The target was an endonuclease domain-containing protein from Candidatus Binatus sp., possibly a single domain of it. The binder was an antibody Fv, and its site spanned several target strands, neighbouring helices and the C-terminal tail. All structures and outcomes here were predicted, and none came from binding measurements.

Target sequence: MPSSESSHETARKLRRQQTAAEQILWRHLRGRRICNAKFRRQFPIGPYFTDFCSIERRVIVELDGSQHADHSGDDEVRTSYLISRGYLVLRFWNDQVLKSADAVLAGIEKVLSLDSSES

Starting binder: VH: QVQLVQSGGEVKKPGASVKVSCKASGYNIAKYATSWVRQAPGQGLEWMGWIIFYRGITKYAQKVQGRVSMTIDTHTSTANMELRSLRSDDTAVYYCAKDLPKWSIYDDYYGLDVWGQGTTVTVSS VL: DVVMTQSPLSLPVTLGQPASISCRSSQSLLGSSGYNYLSWFQQRPGQSPRRLIYKASNRDSGVPDRFSGSGSGTDFTLKISRVEAEDVGVYYCMQDLDFPYTFGGGTKVEIK

Numbering runs sequentially along each chain rather than following an antibody scheme. Binder residues are marked heavy or light, and unmarked residues belong to the target. Each candidate was built from, and compared with, the best design so far, called the parent sequence.

## Candidate 1

The edit was heavy Thr58 to Tyr, in CDR-H2, where the threonine had hydrogen-bonded to the backbone of Ser119. Predicted binding was reduced, and the starting design was kept. The complex could not be modelled reliably, but the bulky ring may have been unable to reproduce that short-range bond.

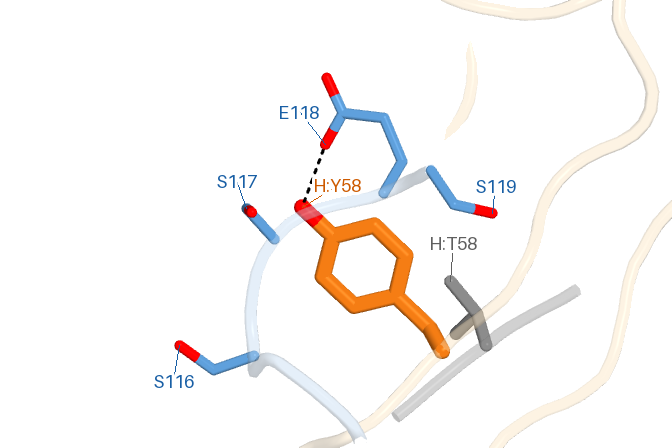
Heavy Thr58 to Tyr near target Ser116 through Ser119, with the old side chain gray, the new one orange and target residues blue. Only one of the repeated predictions is pictured each time, with dashes for its possible hydrogen bonds; the text goes by what most predictions agree on, which may be fewer bonds.

## Candidate 2

This candidate combined heavy Gly56 to His, Thr58 to Ser, Trp103 to Arg and Ile105 to Leu. Heavy Gly56 had grazed Ser119, and heavy Thr58 had bonded to it. In CDR-H3, heavy Trp103 had covered Leu88, Leu90, Val111 and Leu114, while heavy Ile105 lay against Phe92 and Gln96.

Computed binding went down, so the edits were dropped. No dependable pose emerged. Placing a charge on a hydrophobic patch was a plausible cause, though not an isolated one.

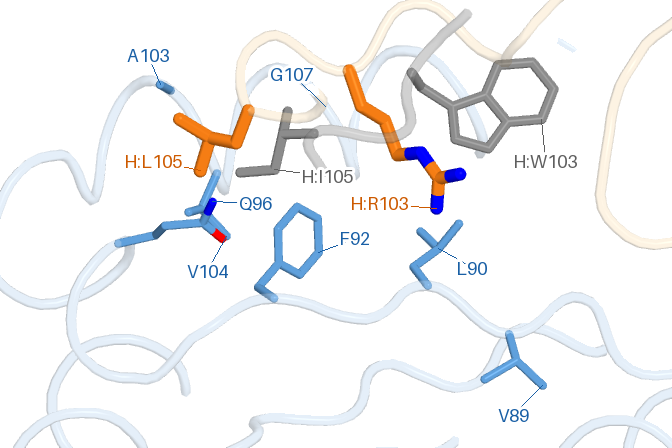
Heavy Trp103 to Arg and Ile105 to Leu, with target Leu90, Phe92 and Gln96.

## Candidate 3

The edits were heavy Arg55 to Tyr, Thr58 to Leu, Ile105 to Tyr and Asp107 to His. Heavy Arg55 had brushed Leu114 and Asp115, heavy Thr58 had bonded to Ser119, heavy Ile105 had met Phe92 and Gln96, and heavy Asp107 had just reached Gln96.

The candidate was less likely to bind, by the model, and was set aside. Its placement was too uncertain to assign a cause.

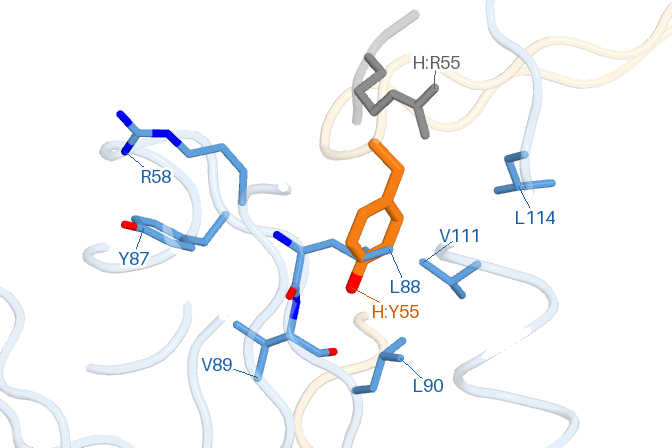
Heavy Arg55 to Tyr, overlaid on the parent pose near target Arg58, Leu88 and Leu114.

## Candidate 4

Heavy Arg55 to Val was paired with heavy Tyr106 to Met. The arginine had lightly touched Leu114 and Asp115, while the tyrosine had hydrogen-bonded to Asp64 and rested against Arg91 and Trp93.

A predicted loss left the parent sequence in place. The geometry was unresolved, but both replacements removed polar groups near target aspartates, which may have mattered.

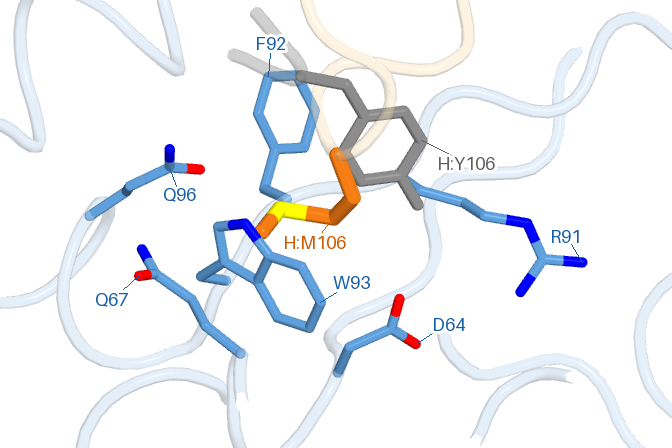
Heavy Tyr106 to Met, overlaid on the parent pose near target Asp64, Arg91 and Trp93.

## Candidate 5

Heavy Asn28 to Thr, in CDR-H1, accompanied heavy Ser104 to Asp, Ile105 to Tyr and Tyr106 to Arg. The asparagine had bonded to Ser80, and the serine had lacked a steady partner. The isoleucine had contacted Phe92 and Gln96, and the tyrosine Asp64, Arg91 and Trp93.

Predicted binding was improved, and this became the parent sequence. Heavy Arg106 formed salt bridges with Asp64 and Asp75 and a backbone hydrogen bond with Trp93, despite lying near the positive Arg91. Heavy Asp104 settled against Arg91. Heavy Tyr105 lay on Phe92 and Gly107, paired backbone to backbone with Arg91, and made a backbone hydrogen bond with Gln96. Heavy Thr28 only skimmed Ser80. Better charge matching and backbone pairing probably helped, although no edit could be credited alone.

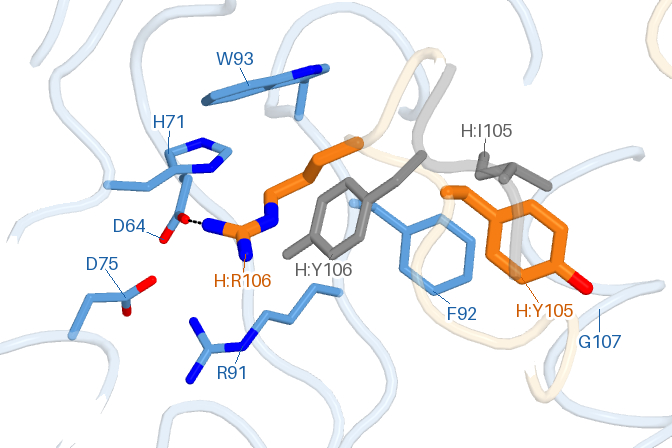
Heavy Tyr106 to Arg and Ile105 to Tyr, with target Asp64, Asp75, Arg91, Phe92 and Trp93.

## Candidate 6

The sole edit was heavy Tyr54 to Met. This CDR-H2 tyrosine had hydrogen-bonded to the Arg57 backbone and pressed against Arg58 and Leu88. Computed binding fell sharply, and the edit was discarded. No reliable complex was obtained. Methionine lacks both the ring and the hydroxyl, and either could have been needed.

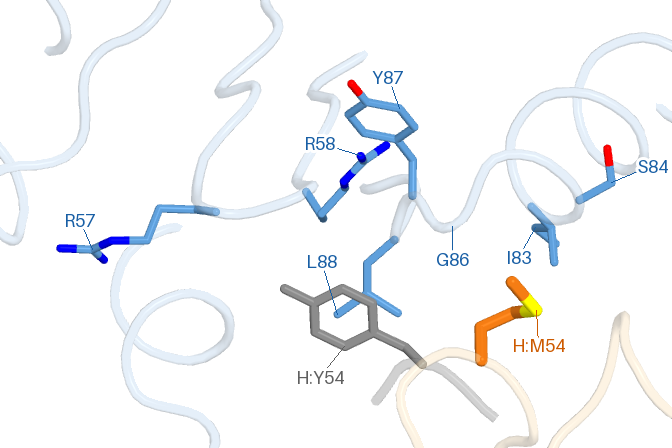
Heavy Tyr54 to Met, with target Arg57, Arg58 and Leu88.

## Candidate 7

Heavy Lys59 to Arg altered a CDR-H2 residue that had formed a salt bridge with Glu118. The result was a predicted gain, and the edit was carried forward. The arginine made only glancing contact with Ser113, Leu114, Ser116 and Glu118, so the contacts did not explain the gain.

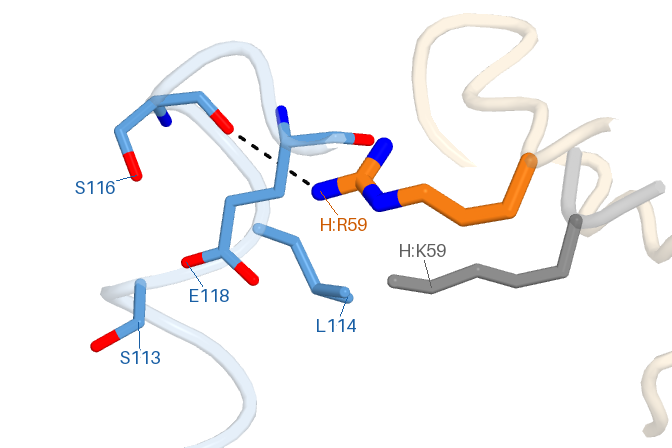
Heavy Lys59 to Arg, with target Ser113, Leu114, Ser116 and Glu118.

## Candidate 8

Heavy Asp104 to Gln removed a negative charge that had rested against Arg91. Predicted binding was reduced, so the aspartate stayed. The glutamine scarcely reached Arg91. Heavy Trp103 and Tyr105 also lost their backbone bonds to Arg91, and the tryptophan lost contact with Leu88. The short, acidic side chain had probably helped hold CDR-H3 against the target strand.

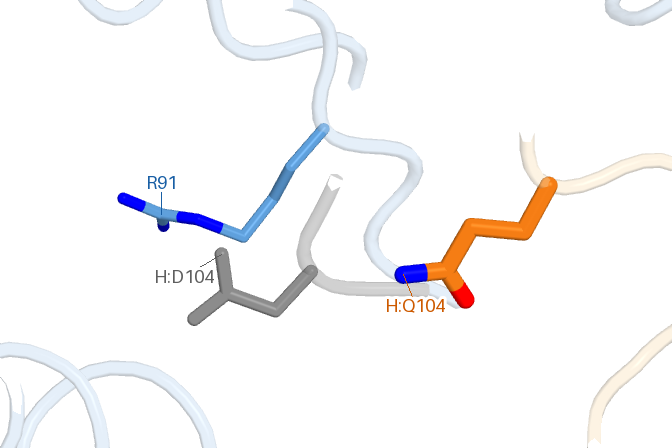
Heavy Asp104 to Gln beside target Arg91, with the parent overlaid on the new pose.

## Candidate 9

The edits were heavy Phe53 to Trp, Trp103 to Met, Asp104 to Gln and Arg106 to Leu. Heavy Phe53 had contacted Ile83, heavy Trp103 the hydrophobic patch around Leu90, heavy Asp104 Arg91, and heavy Arg106 Asp64 and Asp75.

A large predicted loss ruled the candidate out, and its pose was uncertain. The glutamine had already been unfavourable alone, and leucine's inability to form salt bridges may have added to the cost.

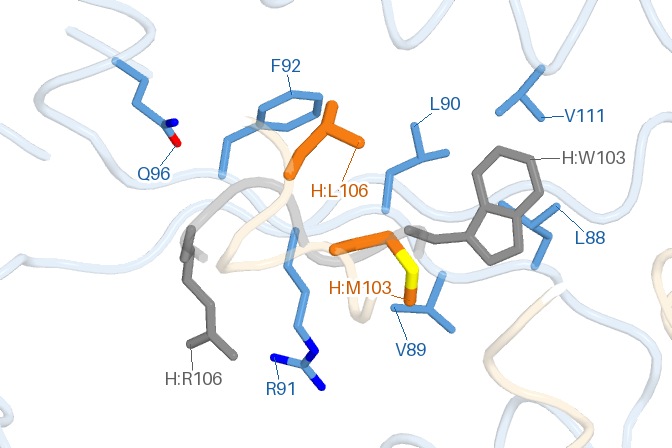
Heavy Arg106 to Leu and Trp103 to Met, overlaid on the parent pose near target Leu88, Leu90 and Arg91.

## Candidate 10

This candidate carried heavy Tyr54 to Phe, Arg59 to Lys, Asp104 to Tyr and Arg106 to Val. In order, the old residues had bonded to the Arg57 backbone, skimmed the target's tail, contacted Arg91, and bridged Asp64 and Asp75.

It was much less likely to bind, by the model, and was not kept. No trustworthy pose was found. Losing a hydroxyl and both charges together may have been responsible, but their effects could not be separated.

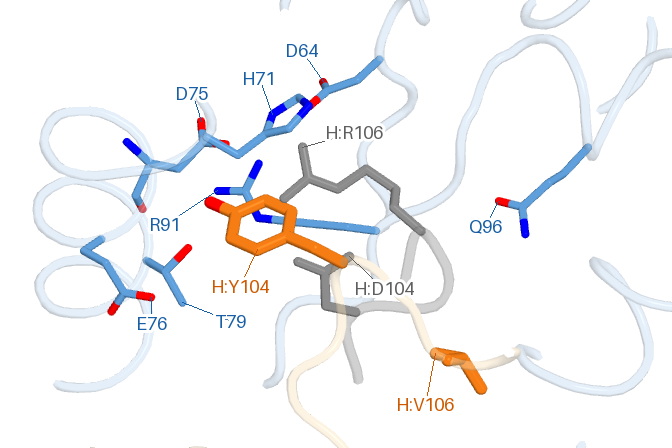
Heavy Arg106 to Val and Asp104 to Tyr, overlaid on the parent pose near target Asp64, Asp75 and Arg91.

## Candidate 11

Heavy Tyr54 to Glu came with heavy Trp103 to Leu, Tyr105 to Leu and Arg106 to Asn. The aromatic residues had between them covered Arg58, Leu88, Leu90, Phe92, Val111 and Leu114, and the arginine had paired with Asp64 and Asp75.

Computed binding dropped steeply, and the parent sequence stood. The model could not place the binder with confidence. The smaller side chains probably offered too little surface to the hydrophobic face.

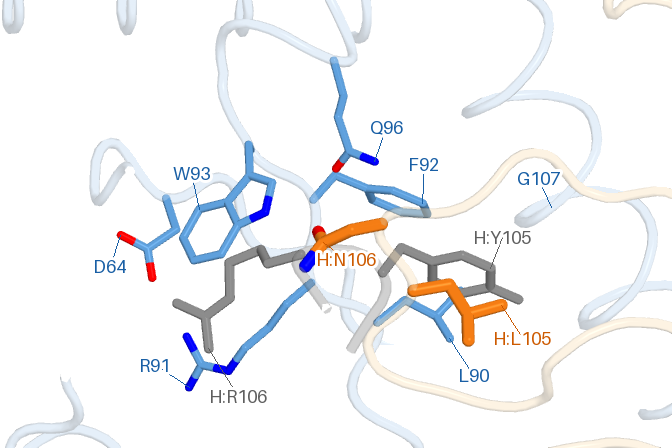
Heavy Arg106 to Asn and Tyr105 to Leu, with target Asp64, Leu90, Arg91 and Phe92.

## Candidate 12

The edits were heavy Lys31 to Tyr, Arg55 to Gln, Trp103 to Tyr and Arg106 to Tyr. In the parent sequence, heavy Lys31 had formed a salt bridge with Glu76, heavy Arg55 with Asp115, and heavy Arg106 with Asp64 and Asp75. Heavy Trp103 had covered the patch around Leu90.

Predicted binding was greatly reduced, and none of the edits was retained. The pose was ill-defined, but neutralising the partners of so many acidic residues was a likely contributor.

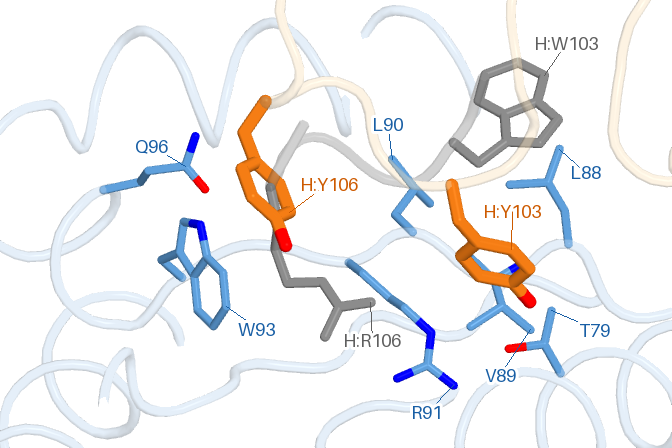
Heavy Arg106 to Tyr and Trp103 to Tyr, overlaid on the parent pose near target Leu88, Leu90, Arg91 and Trp93.

## Candidate 13

Heavy Tyr54 to His put a smaller ring in place of the one that had contacted Arg58 and Leu88 and bonded to the Arg57 backbone. The edit brought a large predicted loss and was dropped. Histidine lay against Arg58, Tyr87 and Leu88, but bonded to the Gly86 backbone instead. Together with the methionine result, this suggested that tyrosine's reach to Arg57 mattered.

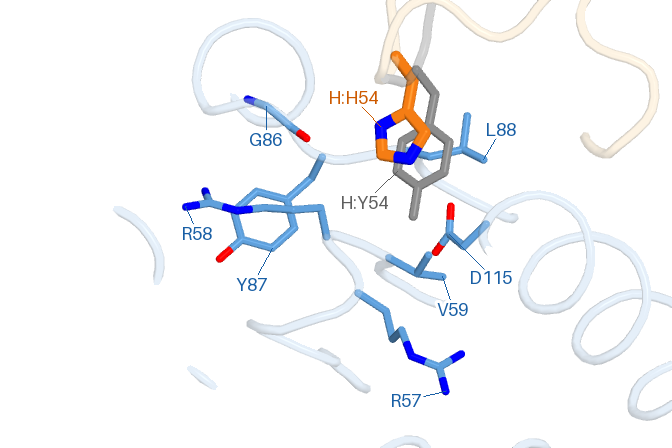
Heavy Tyr54 to His, with target Arg57, Arg58, Gly86, Tyr87 and Leu88.

## Candidate 14

Heavy Ala33 to Gly, in CDR-H1, was combined with light Ser33 to Met, in CDR-L1. Neither old residue had touched the target consistently. Computed binding went up, giving a new parent sequence.

Light Met33 reached Ala103, while heavy Gly33 stayed out of steady contact and heavy Trp103 lost touch with Leu114. The added hydrophobic contact may have helped, although an indirect effect of the glycine could not be excluded.

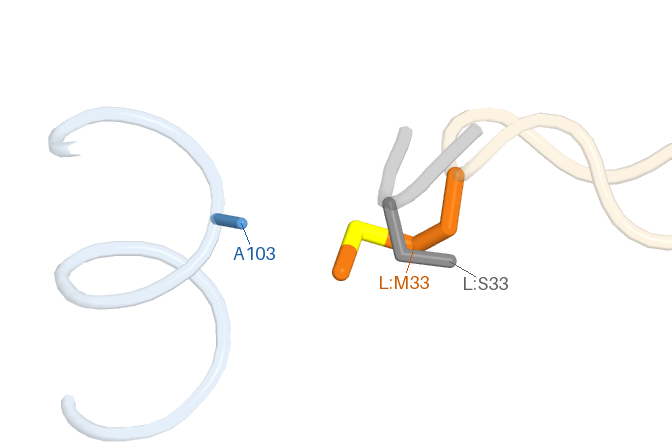
Light Ser33 to Met beside target Ala103.

## Candidate 15

Heavy Tyr54 to His was paired with heavy Leu100 to Trp, in CDR-H3. The tyrosine had contacted Arg58, Val59 and Leu88 and bonded to the Arg57 backbone, whereas the leucine had had no steady partner.

The pair gave a predicted loss and was not adopted. Histidine again bonded to Gly86, and heavy Trp100 leaned against Lys110. That new contact apparently did not make up for the missing tyrosine.

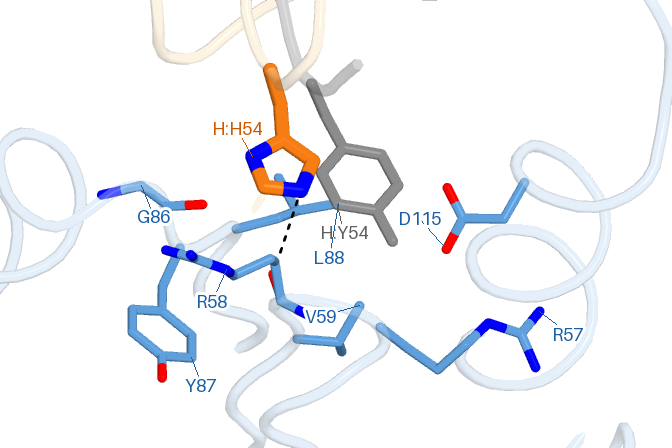
Heavy Tyr54 to His, with target Arg57, Arg58, Val59, Gly86 and Leu88.

## Candidate 16

The edits were heavy Arg55 to Asn, Arg59 to Lys, Trp103 to Phe and Arg106 to Tyr. Heavy Arg55 had engaged Asp115 and the backbones of Glu56 and Arg57, and heavy Arg59 had grazed Leu114 and Ser117. Heavy Trp103 had covered Leu88, Leu90 and Val111, and heavy Arg106 had bridged Asp64 and Asp75.

Computed binding went far down, so the parent sequence was kept. The binder adopted a different pose. Heavy Asn55 only brushed Ile83 and Gly86, heavy Lys59 kept the same faint contacts, and heavy Phe103 retained just Leu88. Heavy Tyr106 moved onto Phe92 and Gly107, with backbone bonds to Arg91 and Gln96. With the salt bridges gone and a smaller ring on the hydrophobic patch, CDR-H3 appeared to have slipped along the strand.

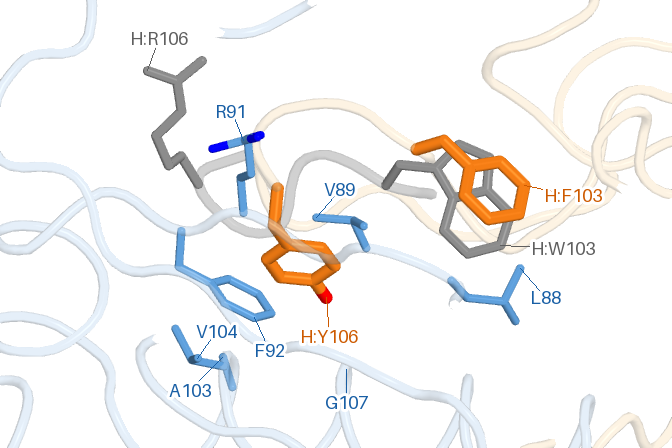
Heavy Arg106 to Tyr and Trp103 to Phe near target Leu88, Arg91, Phe92 and Gly107, with the parent overlaid on the new pose.

## Final design

Candidate 14 was the best overall. It carried heavy Asn28 to Thr, Ala33 to Gly, Lys59 to Arg, Ser104 to Asp, Ile105 to Tyr and Tyr106 to Arg, plus light Ser33 to Met. Its predicted binding was far better than that of the starting design, and its interface was modelled with moderate confidence.

Final binder: VH: QVQLVQSGGEVKKPGASVKVSCKASGYTIAKYGTSWVRQAPGQGLEWMGWIIFYRGITRYAQKVQGRVSMTIDTHTSTANMELRSLRSDDTAVYYCAKDLPKWDYRDDYYGLDVWGQGTTVTVSS VL: DVVMTQSPLSLPVTLGQPASISCRSSQSLLGSMGYNYLSWFQQRPGQSPRRLIYKASNRDSGVPDRFSGSGSGTDFTLKISRVEAEDVGVYYCMQDLDFPYTFGGGTKVEIK

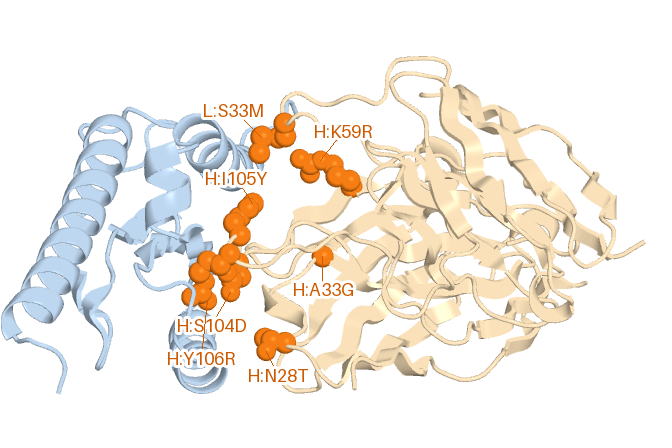
The final complex, with the target pale blue, the binder pale orange and side chains that differ from the start as orange spheres.

## What the predictions favored

The predictions favored a CDR-H3 paired with the target backbone at Arg91. This arrangement had large aromatics at heavy 103 and 105 covering Leu88, Leu90, Phe92 and Val111, an aspartate at heavy 104 beside Arg91, and an arginine at heavy 106 reaching Asp64 and Asp75. Of these positions, only heavy 104 was tested alone.

In CDR-H2, the clearest preference was for tyrosine at heavy 54, bonding to the Arg57 backbone. Arginine outperformed lysine at heavy 59, for unclear reasons. The best model also placed positive charges at heavy 31 and 55, opposite Glu76 and Asp115, and hydrophobic residues at heavy 53, heavy 57 and light 33, against Ile83, Leu114 and Ala103 respectively.

The predictions argued against replacing heavy Tyr54, exchanging heavy Asp104 for glutamine, or putting tyrosine at heavy 58. On the weaker evidence of combined edits, they also disfavored replacing heavy Trp103 or removing the positive charges that faced the target's acidic residues.